Student: How does a small helical binder grip a surface where greasy side chains sit among charged ones? The target is a phage minor head protein from Clostridium.

Target sequence: MSNKRRKWTNTSFIRDRANCEKLGISAYRWRTSEDQRVRKSHVNMEGVIVFWDDPPNPEELIGEESLQGKHHAGECEGCRCYAESVVVLDLIKWPSKVYYQGKIQIMTKEQFEVIWNSKKQK

Starting minibinder: NDFMNLKEGLVTLAKEIVGDPRDIRRFVRGLRAAKTNAGLRRVAKRTLAASDPHEFPIFRRHFRRIIALLN

The two are predicted to dock like this:
Amino acid sequence: MSNKRRKWTNTSFIRDRANCEKLGISAYRWRTSEDQRVRKSHVNMEGVIVFWDDPPNPEELIGEESLQGKHHAGECEGCRCYAESVVVLDLIKWPSKVYYQGKIQIMTKEQFEVIWNSKKQK
Amino acid sequence: NDFMNLKEGLVTLAKEIVGDPRDIRRFVRGLRAAKTNAGLRRVAKRTLAASDPHEFPIFRRHFRRIIALLN
């Protein structure tokens, strides 16, 4: 007779981040689950492009007291959000929301590409 | 220059989803050698078929979406 207890871990997040670093992928699109229980701060992040080197503070972006701090999609316990890697800009509908310089901004493909290319120096 | 951007996206993703280093070298060479959308799509489909369907679901989804753009 086996008695298993499952414990939440961020193993998928850790693996996905490491793979992006290995492959030189500098950004992702924040994706939320379609579950009604997604935190409001994470709902605000849906579809927002985020650079791995500049994690947002989702709670502060919506004017809330920050209990979770800066973090990436899928990083926090219980988070069902995930990081959809930005590999080819042609898969993204432009203009798109981008977290940059402390705020969510709307960028064209051309505006984003300048920043994105600057991070491909590896 | 969309063809080359899509090709390099496939090459980037193949380095992770294929797994075996010898297979990676073979598939990357095939992807880079392709000169047409049809040729690139054929090699990309073979590359995807050689990958583990239970690993890297996000990367595999991107790979499939790029194949769809190659029509």

Tutor: It has to cover nonpolar groups without leaving charges cut off from water or a partner. None of these binders has been made or assayed, so all structures and binding effects are predictions.

Student: The first round is Ile24→Thr, in the binder's helix 2. What happens?

Tutor: The calculation strongly favors it, making this the current lead. The starting design cannot be placed reliably on the target, and Thr24 makes no consistent contact, so the contacts don't explain the gain.

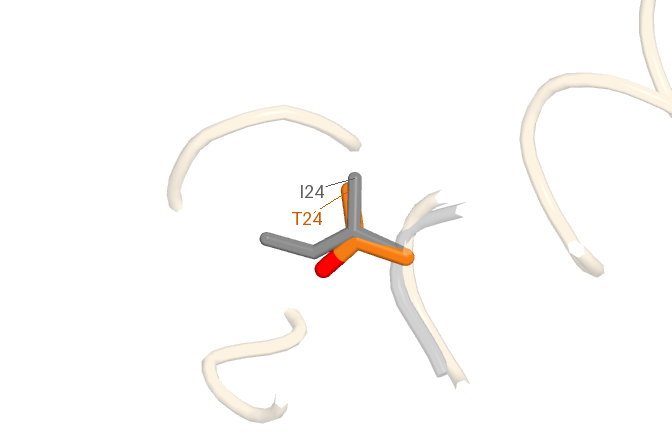
Ile24→Thr, with the old side chain gray and the new one orange; target residues, blue in other close-ups, are too distant to appear. Dashes in these pictures mark polar contacts in a single prediction; the text counts only contacts that most of the models share.

Student: And Leu69→Ala, in helix 4?

Tutor: That is a much poorer predicted binder. Leu69 rests against the target's Leu91, whereas the alanine variant has no dependable docking arrangement. A methyl group is probably too short to maintain that hydrophobic contact.

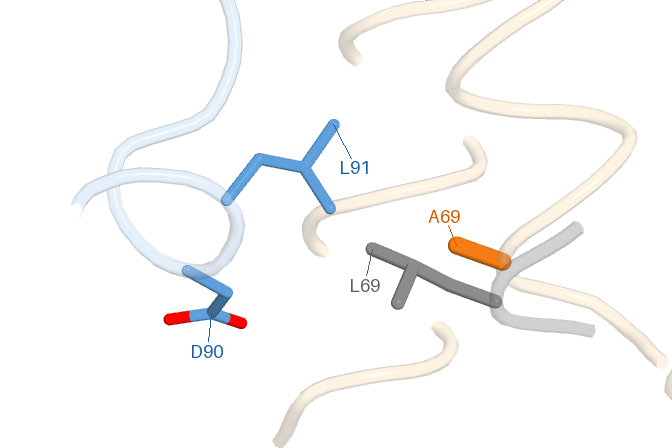
Leu69→Ala beside target Asp90 and Leu91.

Student: What about Asp2→Arg, in helix 1?

Tutor: The modelled interface improves, and Arg2 is kept. Asp2 puts a negative charge near the target's Asp90. Arginine only grazes that residue here, so relief of repulsion is the likely benefit.

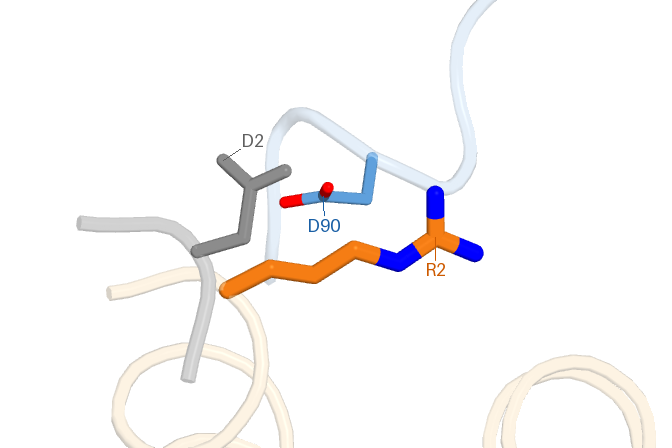
Asp2→Arg beside target Asp90.

Student: How does Arg65→Ile fare in helix 4?

Tutor: It is strongly disfavored by the calculation. Arg65 lies against the target's Leu91 and hydrogen-bonds to its backbone. Isoleucine has neither that reach nor a side-chain donor, which may be why the binder's placement becomes uncertain.

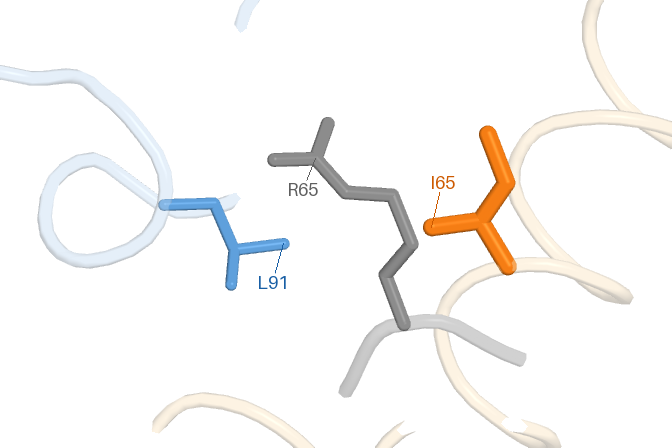
Arg65→Ile beside target Leu91.

Student: And Arg61→Leu, one turn away?

Tutor: It is predicted to destabilize the complex. A salt bridge to the target's Glu84 disappears, and leucine finds no lasting partner. New packing between binder Thr12 and target Ile25 apparently falls short of compensating.

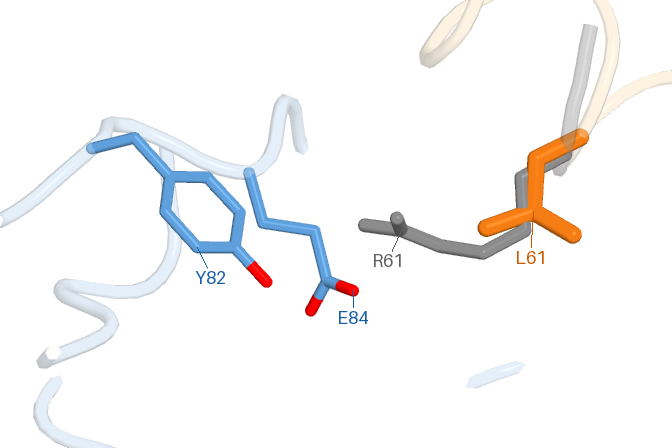
Arg61→Leu with target Tyr82 and Glu84.

Student: What if Glu16→Ile in helix 1 comes with Phe56→His in a loop?

Tutor: The modelled interface deteriorates sharply. Ile16 still touches target Leu23 but gives up the salt bridge to Lys22, while residue 56 trades a glancing contact with target Asn19 for packing against Arg15. Despite gains elsewhere, binder Phe59 leaves target Leu23 and Ile25, and binder His62 loses a hydrogen bond to Ser85. This round alone cannot apportion blame.

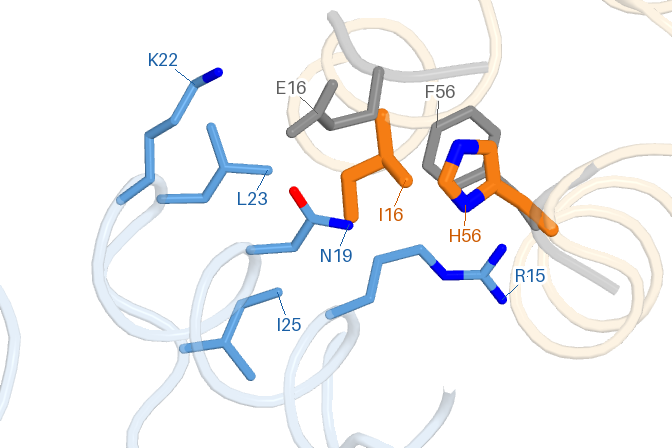
Glu16→Ile and Phe56→His with target Arg15, Asn19, Lys22, Leu23 and Ile25.

Student: And Glu16→Ile by itself?

Tutor: It is disfavored by the calculation, though less than the pair, suggesting that His56 adds a cost. Ile16 meets target Asn19 and Leu23, but the Lys22 bridge goes, as do some contacts of binder Leu6 and Phe59. The current lead keeps glutamate.

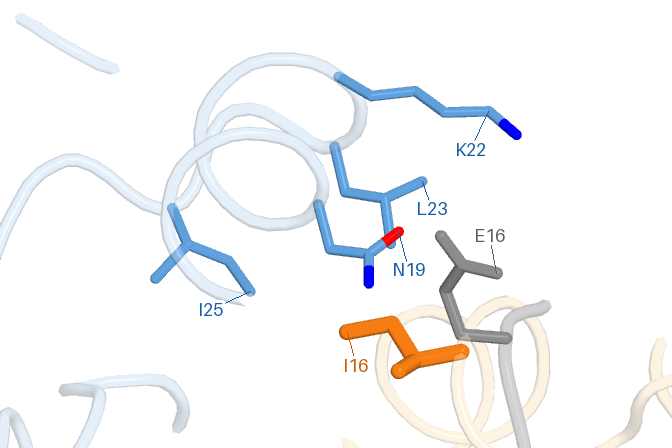
Glu16→Ile with target Asn19, Lys22, Leu23 and Ile25.

Student: What does Arg65→Met do?

Tutor: It gives a far poorer predicted binder. Methionine preserves the packing against target Leu91 without the backbone hydrogen bond, and binder Leu6, Glu16 and His62 shed contacts. With isoleucine also disfavored, nonpolar bulk seems insufficient here.

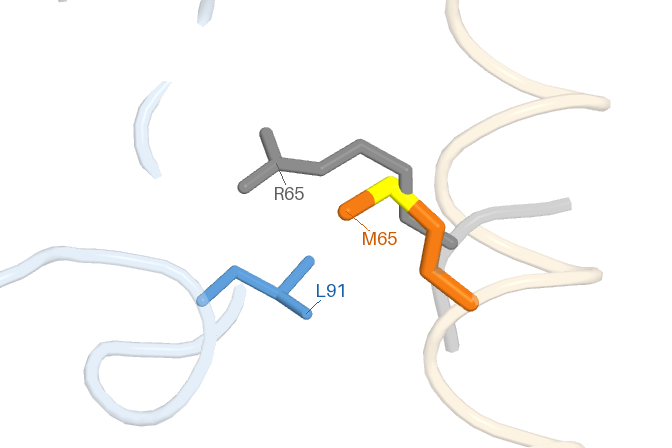
Arg65→Met beside target Leu91.

Student: How about His62→Met, in helix 4?

Tutor: This mutation is predicted to stabilize the complex and joins the current lead. Methionine keeps histidine's contacts with target Glu84 and Val87, while giving up Leu91 and the hydrogen bonds to Ser85. A flexible nonpolar chain may fit better beside Val87, but the changes spread. Binder Leu6 gains target Val88 and binder Glu55 pairs with Arg15, while the binder's Arg61 salt bridge and Arg65 hydrogen bond are lost.

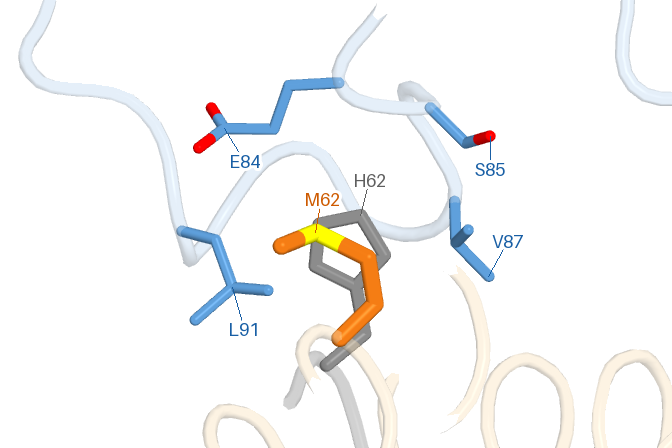
His62→Met with target Glu84, Ser85, Val87 and Leu91.

Student: And Met62→Thr?

Tutor: The modelled interface deteriorates. Threonine reaches target Val87 but no longer Glu84, although binder Arg65 recovers its hydrogen bond. It may be too small or too polar for this spot.

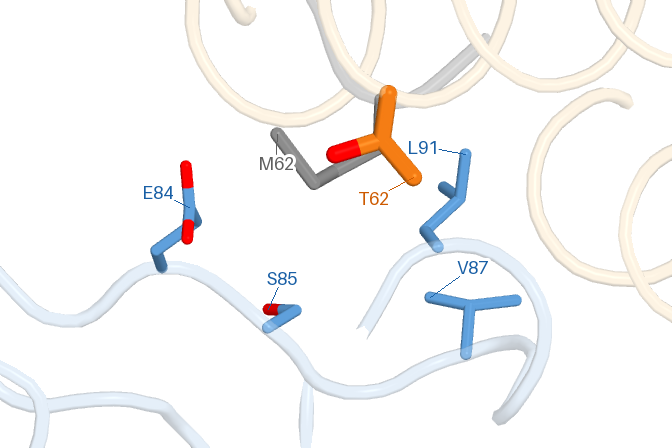
Met62→Thr with target Glu84, Ser85, Val87 and Leu91.

Student: What comes of Glu16→His?

Tutor: The calculation disfavors it heavily. Histidine stays against target Asn19 and Leu23 and adds a hydrogen bond to Asn19, but forfeits the Lys22 salt bridge. In this background, that looks like a costly exchange.

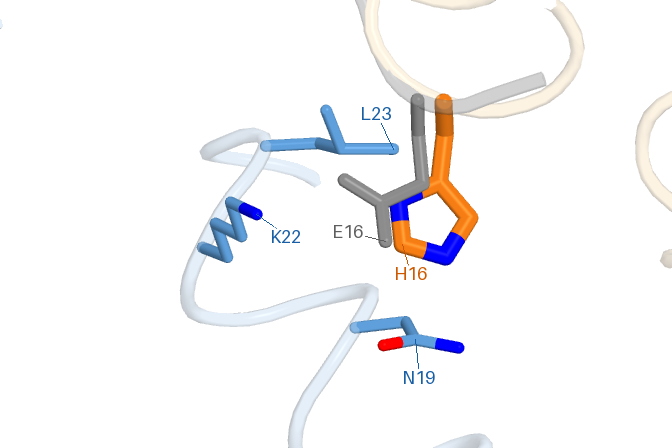
Glu16→His with target Asn19, Lys22 and Leu23.

Student: And Ile58→Asn, in helix 4?

Tutor: It is predicted to destabilize the complex greatly. Ile58 leans on the target's Tyr82, whereas asparagine merely brushes Asp16. The short amide probably cannot replace a hydrocarbon surface against the aromatic residue.

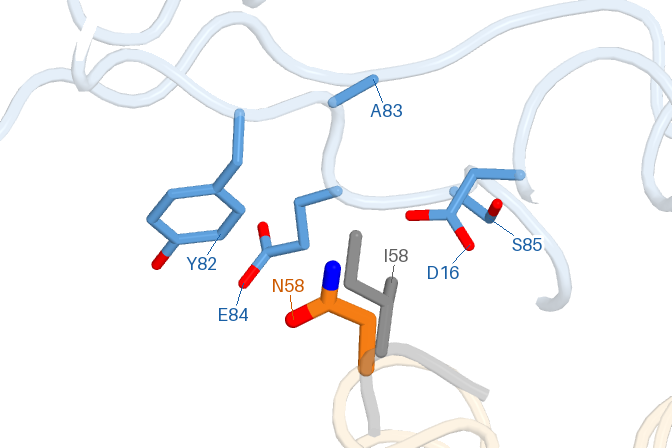
Ile58→Asn with target Asp16, Tyr82 and neighboring strand residues.

Student: What about Glu16→Ile together with Met62→Ile?

Tutor: The pair makes a better predicted binder, and both carry forward. Ile16 retains target Asn19 and Leu23 without the Lys22 bridge, while Ile62 adds target Ser85 to Glu84 and Val87. Binder Thr12 and Lys15 settle onto Leu23 as binder Phe59 leaves it, and binder Phe56 meets target Arg15. Ile16 alone is disfavored alongside His62, so its effect may depend on context, or Ile62 may outweigh its cost. No variant isolates Ile62.

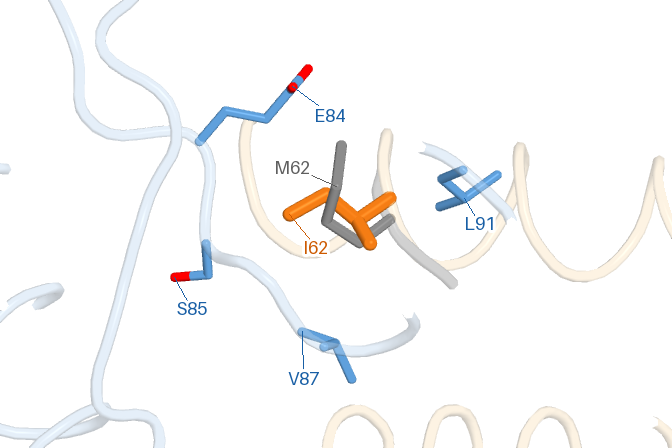
Met62→Ile with target Glu84, Ser85, Val87 and Leu91.

Student: How does Arg2→His compare?

Tutor: Predicted binding is about level, so Arg2 stays. Its contact with target Asp90, by now a salt bridge, gives way to a hydrogen bond and packing. Avoiding a negative charge may matter more than supplying a positive one.

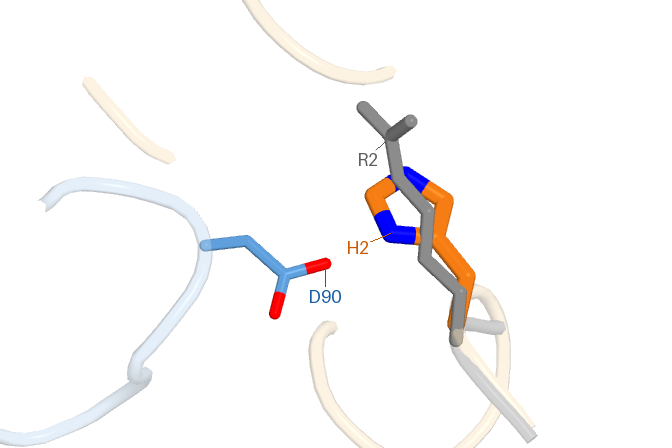
Arg2→His beside target Asp90.

Student: And Ile58→Arg?

Tutor: The calculation has no clear preference, and Ile58 remains. Arginine still lies against target Tyr82, plausibly through its hydrocarbon stem. Its added salt bridge to target Asp16 brings no evident net gain.

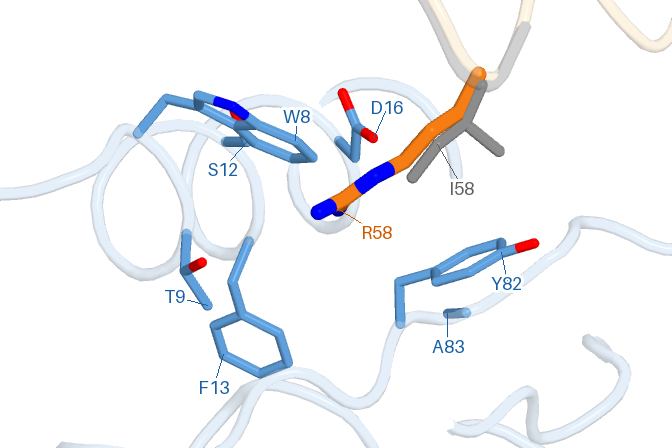
Ile58→Arg with target residues including Trp8, Phe13, Asp16 and Tyr82.

Student: What happens with Ile62→Phe?

Tutor: The modelled interface deteriorates severely. The ring keeps target Glu84 but exchanges Ser85 and Val87 for Leu91, and binder Leu6 comes away from target Val88 and Asp90. The rigid bulk may disturb how both helices sit.

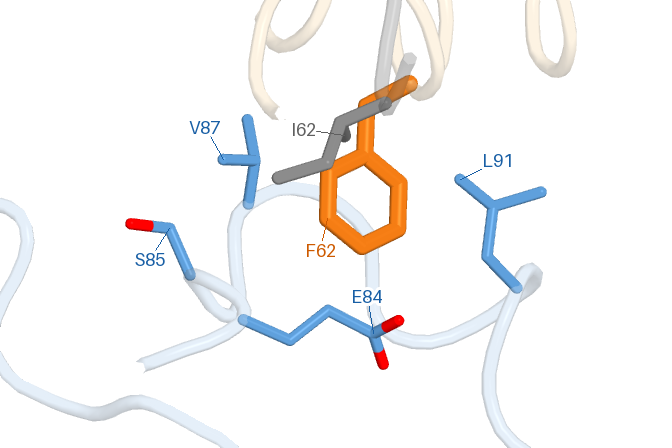
Ile62→Phe with target Glu84, Ser85, Val87 and Leu91.

Student: And Leu13→Val, in helix 1?

Tutor: Predicted stability is essentially unchanged, so Leu13 is retained. Either side chain touches target Val87, suggesting some tolerance in size, although binder Phe59 shifts from target Asn19 and Cys20 to Ile25 and Ser85.

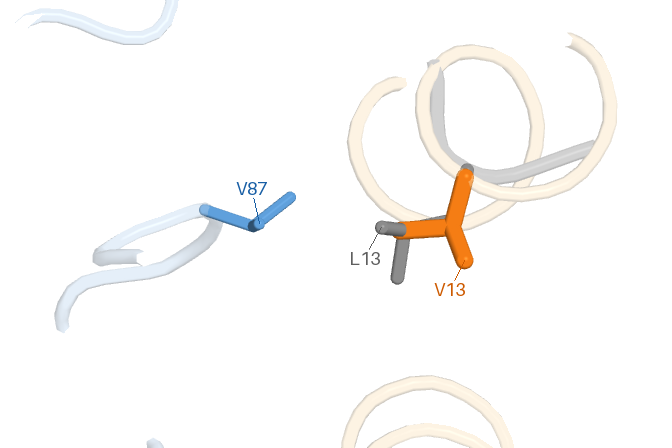
Leu13→Val beside target Val87.

Student: Which design ranks highest overall?

Tutor: The one carrying Asp2→Arg, Glu16→Ile, Ile24→Thr and His62→Ile. It is a far better predicted binder than the start, with a confidently modelled interface.

Its sequence: NRFMNLKEGLVTLAKIIVGDPRDTRRFVRGLRAAKTNAGLRRVAKRTLAASDPHEFPIFRRIFRRIIALLN

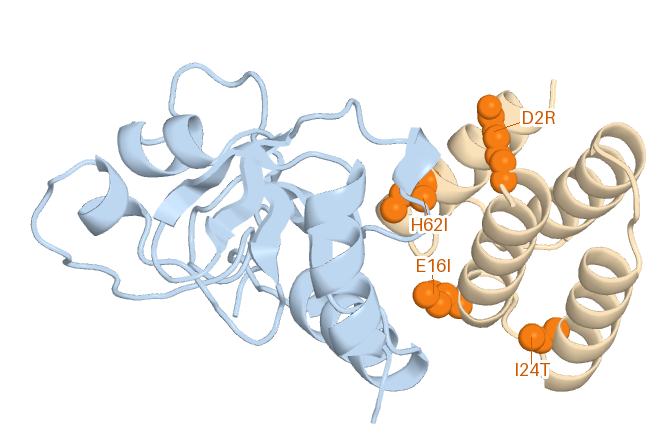
The whole complex, with the target pale blue, the binder pale orange and side chains that differ from the start as orange spheres.

Student: So what does this target want from a binder?

Tutor: The predictions favor nonpolar packing from helices 1 and 4. Binder Leu6, Leu13, Ile66 and Leu69 cover the target's Val87, Val88 and Leu91, and shortening Leu69 to alanine is costly. Binder position 62 does best with a medium-sized nonpolar chain, isoleucine or methionine, rather than threonine or a ring. Position 58 needs enough hydrocarbon to meet target Tyr82, which isoleucine and arginine supply and asparagine apparently does not.

Around that packing, they favor complementary polar groups. Keep binder Arg65, which in the top design engages target Glu84 and the Leu91 backbone, and prefer arginine to leucine at 61. Face target Asp90 with arginine or histidine at position 2, avoiding aspartate. Binder Glu55 and Phe56 meet target Arg15, while binder Phe59 rests on the same helix. At binder position 16, glutamate is preferred to either single replacement, and isoleucine is favored only together with Ile62. Away from the interface, the predictions strongly favor threonine over isoleucine at binder position 24.